Side-chain changes in a minibinder against an Acidilobus protein

The target is a dinitrogenase iron-molybdenum cofactor biosynthesis domain-containing protein from Acidilobus.

Target sequence: MRIAIFYGGQDFALQPLSRAEVLGIIDEEQKVVEQYENPAPEMGSQAAIEGLIELGAKAVIVRDDTLSQSEYKALKGQVKFMPTQLGNLYDVLEHLEEVKQGAKDQLEGLEQGESAQQES

Starting binder sequence: DEERRAFRELLRRARRAARELRRNPRAAAAAAREGWEVTPPRRDPGGNLSVWILRYEGRVVLTLAYIPALLR

Every structure and binding outcome described here was predicted by computation, not measured.

Trial 1 changed the binder's R to E at position 15 and L to M at position 49. Versus the incumbent, still the starting design, this variant was predicted to be the weaker binder. Helical R15 had hydrogen-bonded to the backbone of target L55, despite the like charge of target R2 nearby, and loop residue L49 had rested against target Y90. The variant could not be placed reliably, and neither change could be singled out.

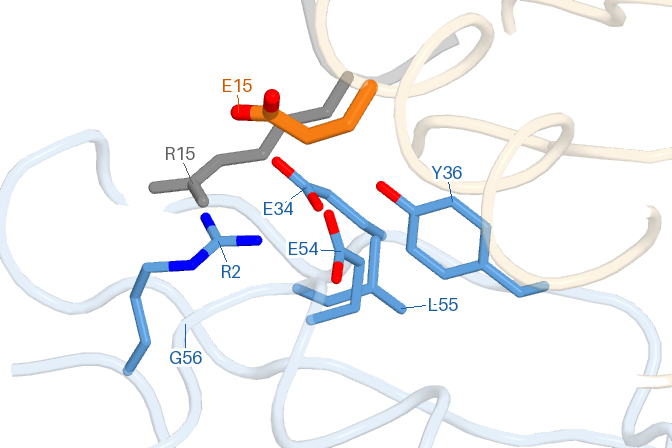
R to E at position 15 near target R2 and L55, with the old side chain gray, the new one orange and target residues blue. These views use one predicted model apiece and draw its polar contacts as dashes; the description keeps to bonds found in a majority of the models.

Trial 2 changed R to K at positions 4 and 19, both in the binder's helix. The predicted result for binding was a loss relative to the incumbent. R4 had lain against target M43, Q46 and A47 and formed a salt bridge with E50, while R19 only grazed target Q30. Lysine keeps the charge but has less reach and hydrogen-bonding capacity. That may have mattered, but the variant's position was uncertain.

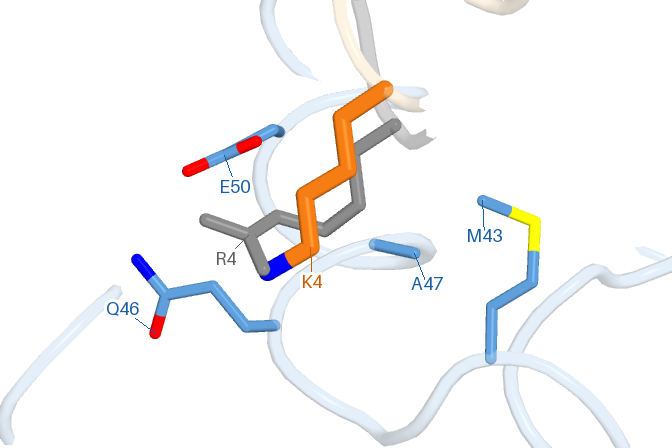
R to K at position 4, with target M43, Q46, A47 and E50.

Trial 3 changed L to Q at position 71, in the binder's tail. There was reason to expect binding to be neither stronger nor weaker, and the incumbent stayed. Close contact with target K31 became glancing, and binder L49 left target Y90. Apparently neither contact contributed much.

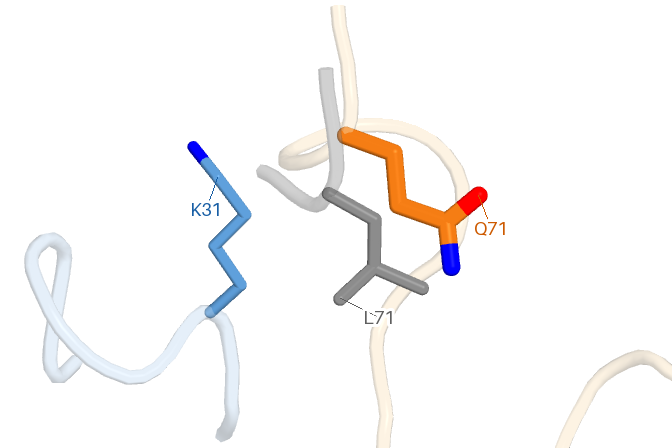
L to Q at position 71, beside target K31.

Trial 4 changed L to R at position 11, in the helix. This variant was modelled as the stronger binder and became the incumbent. Leucine had nestled against target Y36, G51 and L55. Arginine kept Y36 and L55 and added a salt bridge with target E54. Its hydrocarbon stem probably stood in for leucine while its charged tip served the acidic edge of the patch.

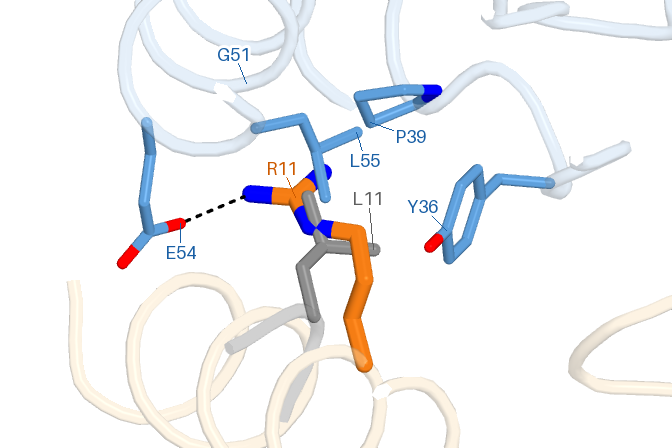
L to R at position 11, among target Y36, G51, E54 and L55.

Trial 5 changed L to S at position 62, in the binder's third strand. The computed result was a large loss of binding relative to the incumbent. Leucine had covered target E34 and Y36, and small, polar serine probably could not supply that packing. No dependable bound arrangement emerged.

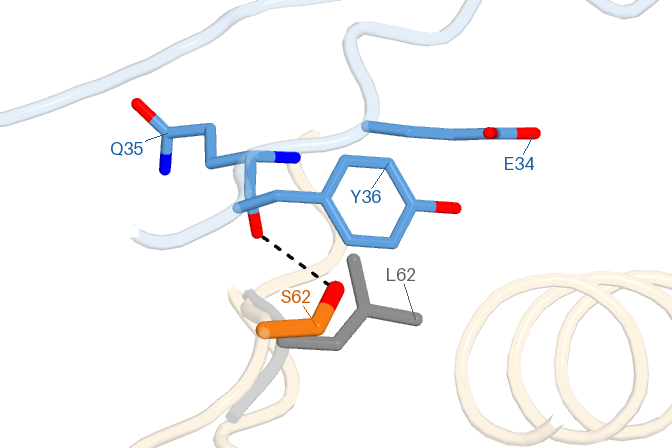
L to S at position 62, with target E34, Q35 and Y36.

Trial 6 changed T to L at position 63, in the same strand. Binding was expected to be much weaker. The backbone hydrogen bond with target Q35 survived, and leucine added side-chain contact there, although binder R8 lost its salt bridge with target E50. These contacts hardly explained so large a drop. Threonine's branching near the backbone may have suited the strand better.

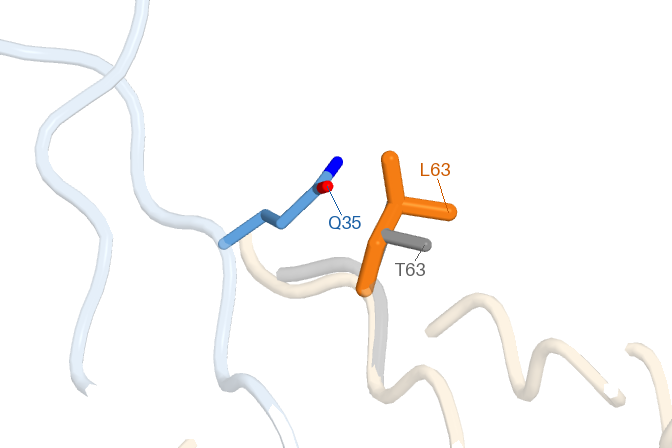
T to L at position 63, beside target Q35.

Trial 7 changed R to E at position 4. Versus the incumbent, the variant was predicted to be the weaker binder. Glutamate still touched target M43 but lost A47, and the salt bridge with E50 gave way to neighbouring negative charges. Attraction had presumably become repulsion.

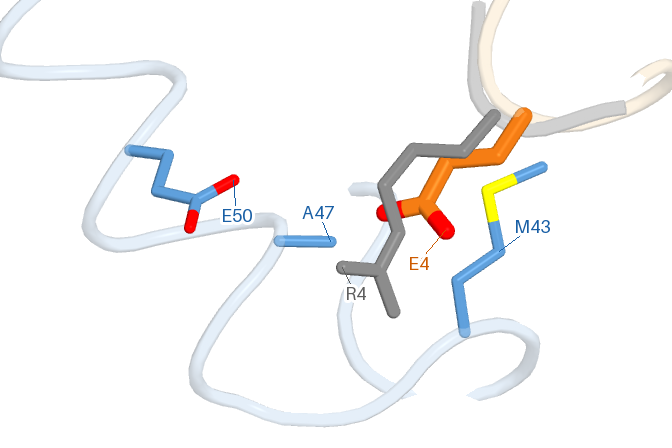
R to E at position 4, with target M43, A47 and E50.

Trial 8 changed R to F at position 59, in the third strand. The modelled result was a large loss of binding. Arginine had formed a salt bridge with target E37, which an uncharged ring cannot do. The variant had no reliable placement, suggesting that this charge pair helped anchor the binder.

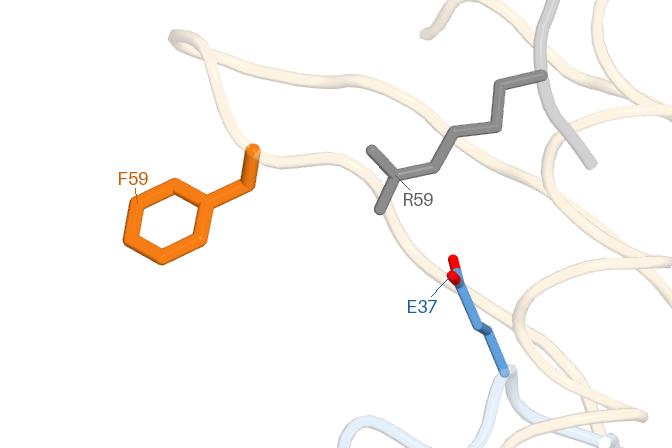
R to F at position 59 near target E37, with the variant laid onto the earlier design's pose.

Trial 9 changed E to R at position 3, in the helix, and A to I at position 65, in the third strand. There was reason to expect stronger binding, and both changes entered the incumbent. R3 touched target M43 as glutamate had, and its charge may have better suited this acidic surface. I65 kept the backbone hydrogen bond with target V33 and added packing against Q35. Either change could have brought the gain.

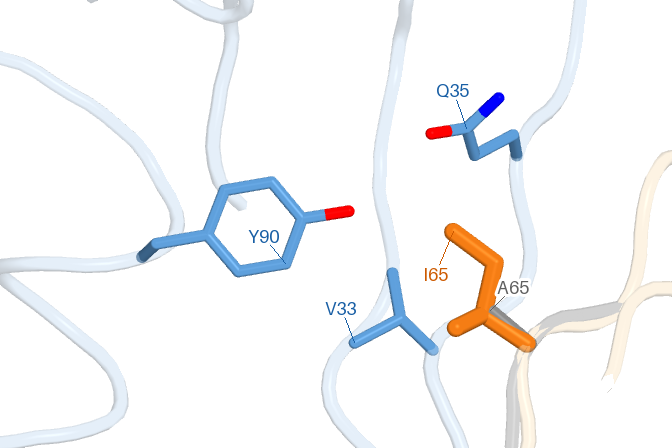
A to I at position 65, with target V33, Q35 and Y90.

Trial 10 changed F to M at position 7, in the helix. This variant was computed to be the weaker binder. Methionine touched the same target residues, E37, P39 and M43, but binder R11 lost its salt bridge with target E54, and binder I67 left target V33. The rigid ring may have seated the helix better than a flexible chain.

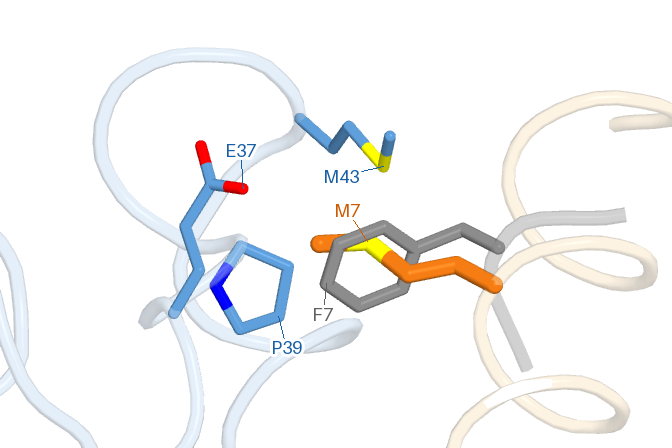
F to M at position 7, against target E37, P39 and M43.

Trial 11 changed R to M at position 3 and R to K at position 72, the binder's last residue. The predicted result was a large loss of binding. M3 still touched target M43, and neither residue at 72 made a lasting contact. Elsewhere, binder F7 lost target E37 and P39, and binder R8 lost a salt bridge with target E54. The helix may have shifted, though which change was responsible remained unclear.

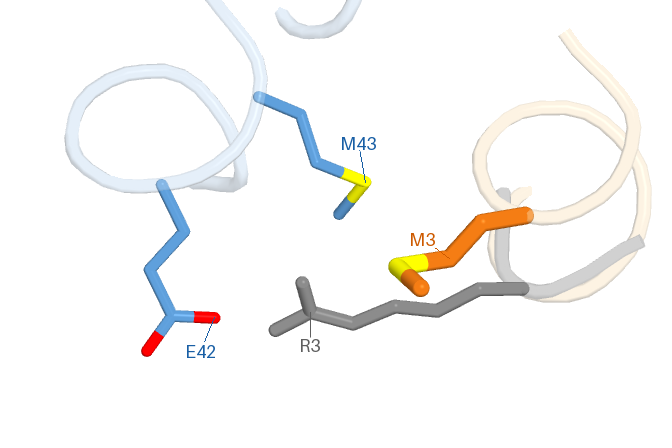
R to M at position 3, with target E42 and M43.

Trial 12 changed R to Q at position 15. Binding was expected to be weaker. Glutamine removed the like-charge pairing with target R2 and still touched L55, but lost the hydrogen bond to the L55 backbone. That bond was probably worth more than the repulsion cost.

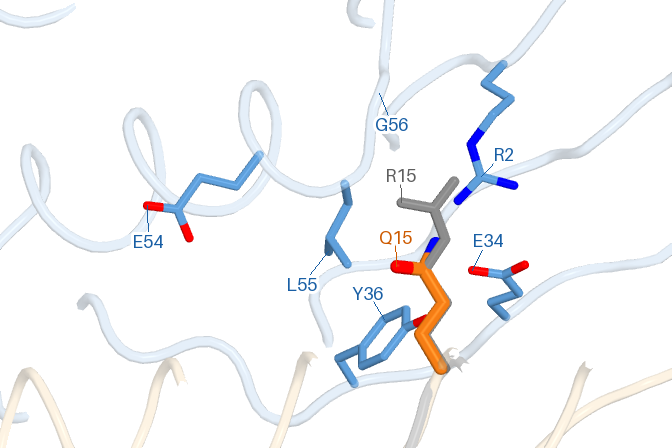
R to Q at position 15, near target R2 and L55.

Trial 13 changed R to Y at position 4 and L to E at position 62. Versus the incumbent, the variant was modelled as a far weaker binder, with no trustworthy placement. Tyrosine could not replace the salt bridge with target E50, and glutamate would bring negative charge to where leucine had covered target E34 and Y36. Both were plausible causes.

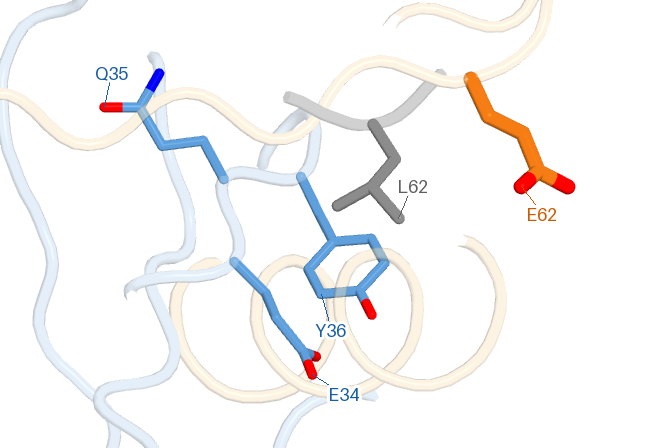
L to E at position 62 near target E34 and Y36, with the variant laid onto the earlier design's pose.

Trial 14 changed R to Y at position 59. The computed result was a large loss of binding, again without a dependable complex. Tyrosine offers a hydroxyl that phenylalanine lacks, but that apparently could not replace arginine's salt bridge with target E37.

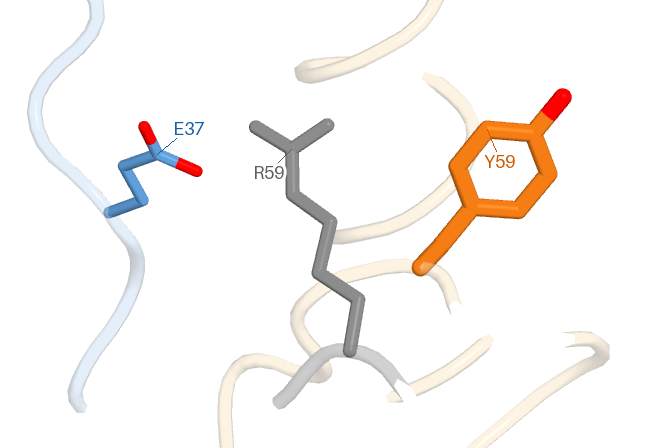
R to Y at position 59 near target E37, with the variant laid onto the earlier design's pose.

Trial 15 changed R back to L at position 11 and G to N at position 46, in a binder loop. There was reason to expect weaker binding. Leucine regained target G51, but both positions 11 and 8 lost their salt bridges with target E54. Position 46 made no lasting contact in either form. The result agreed with trial 4, although the loop change may have contributed.

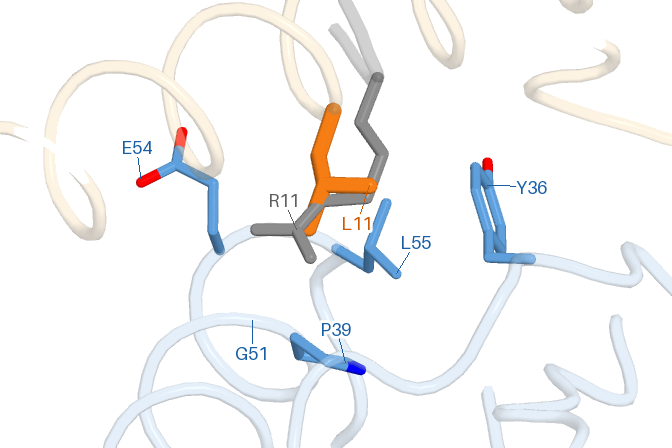
R to L at position 11, among target Y36, G51, E54 and L55.

Trial 16 changed R to K at position 59 and L to F at position 64, both in the third strand. This variant was predicted to be the weaker binder. Lysine held no stable contact with target E37, suggesting that charge alone did not secure the salt bridge. Phenylalanine kept target E34 but lost V32, so either change could have been costly.

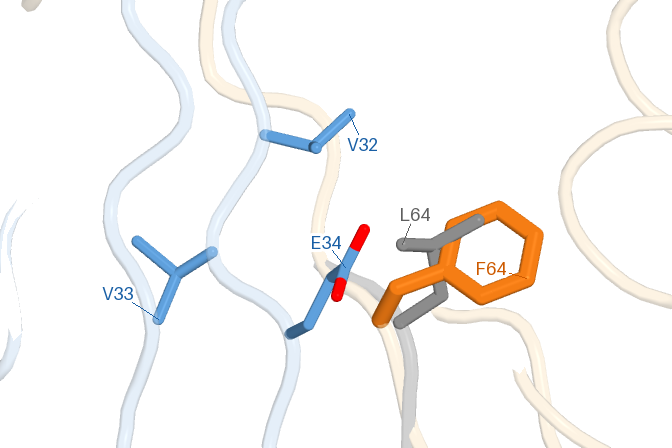
L to F at position 64, with target V32, V33 and E34.

Trial 17 changed Y to P at position 66, at the end of the third strand. The modelled result was a gain in binding, and the variant became the incumbent. Tyrosine had lain against target K31 and V32, which proline only brushed. Binder I67 left target V33 and L93, while binder L70 gained V33. Proline restricts the backbone and may have steered the tail into a better position, though the contacts alone did not establish this.

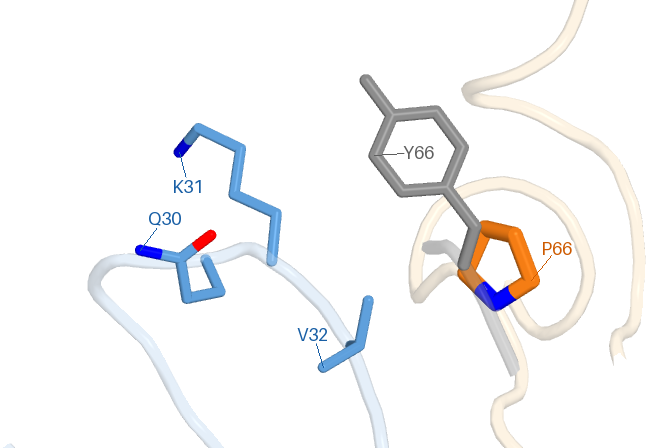
Y to P at position 66, with target Q30, K31 and V32.

The best design overall carried R3, R11, I65 and P66, and was predicted to bind far better than the starting design, with a confidently modelled interface.

Final binder sequence: DERRRAFRELRRRARRAARELRRNPRAAAAAAREGWEVTPPRRDPGGNLSVWILRYEGRVVLTLIPIPALLR

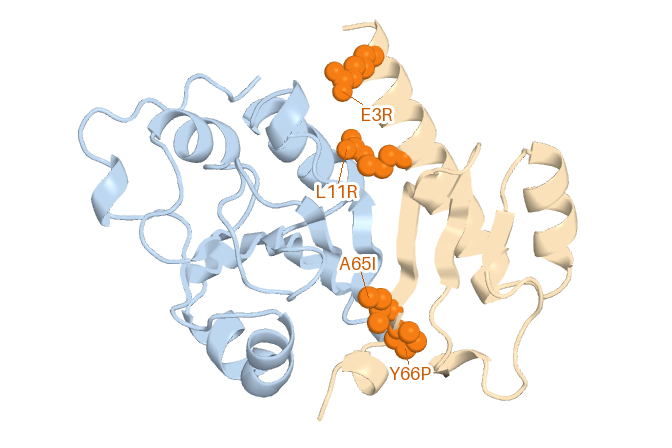
The final complex, with the target pale blue, the binder pale orange and side chains that differ from the start as orange spheres.

For this target, the predictions favor an arginine-rich helix facing its acidic residues. Binder R4 paired with target E50, R8 with E50 and E54, and R11 and R12 with E54. Position 11 did best with a long side chain that also covered target Y36 and L55. The predictions also favor an aromatic ring at position 7, against target P39 and M43, and arginine at 15, reaching the backbone of target L55.

Along the target's exposed strand, they favor backbone hydrogen bonds from binder positions 63, 65 and 67 to target Q35, V33 and K31. The preferred side chains were arginine at 59 for target E37, leucine at 62 over target E34 and Y36, threonine at 63 and proline at 66. R3 and I65 were supported only as a pair. In the final model, binder L70 and L71 met target L93 and binder R72 paired with target E94, but those contacts were not tested in that design.

The predictions argue against negative charge facing target E50, aromatic rings at binder position 59, and a small polar residue at 62. They also caution against assuming that lysine can replace arginine, or that an added contact means a better design.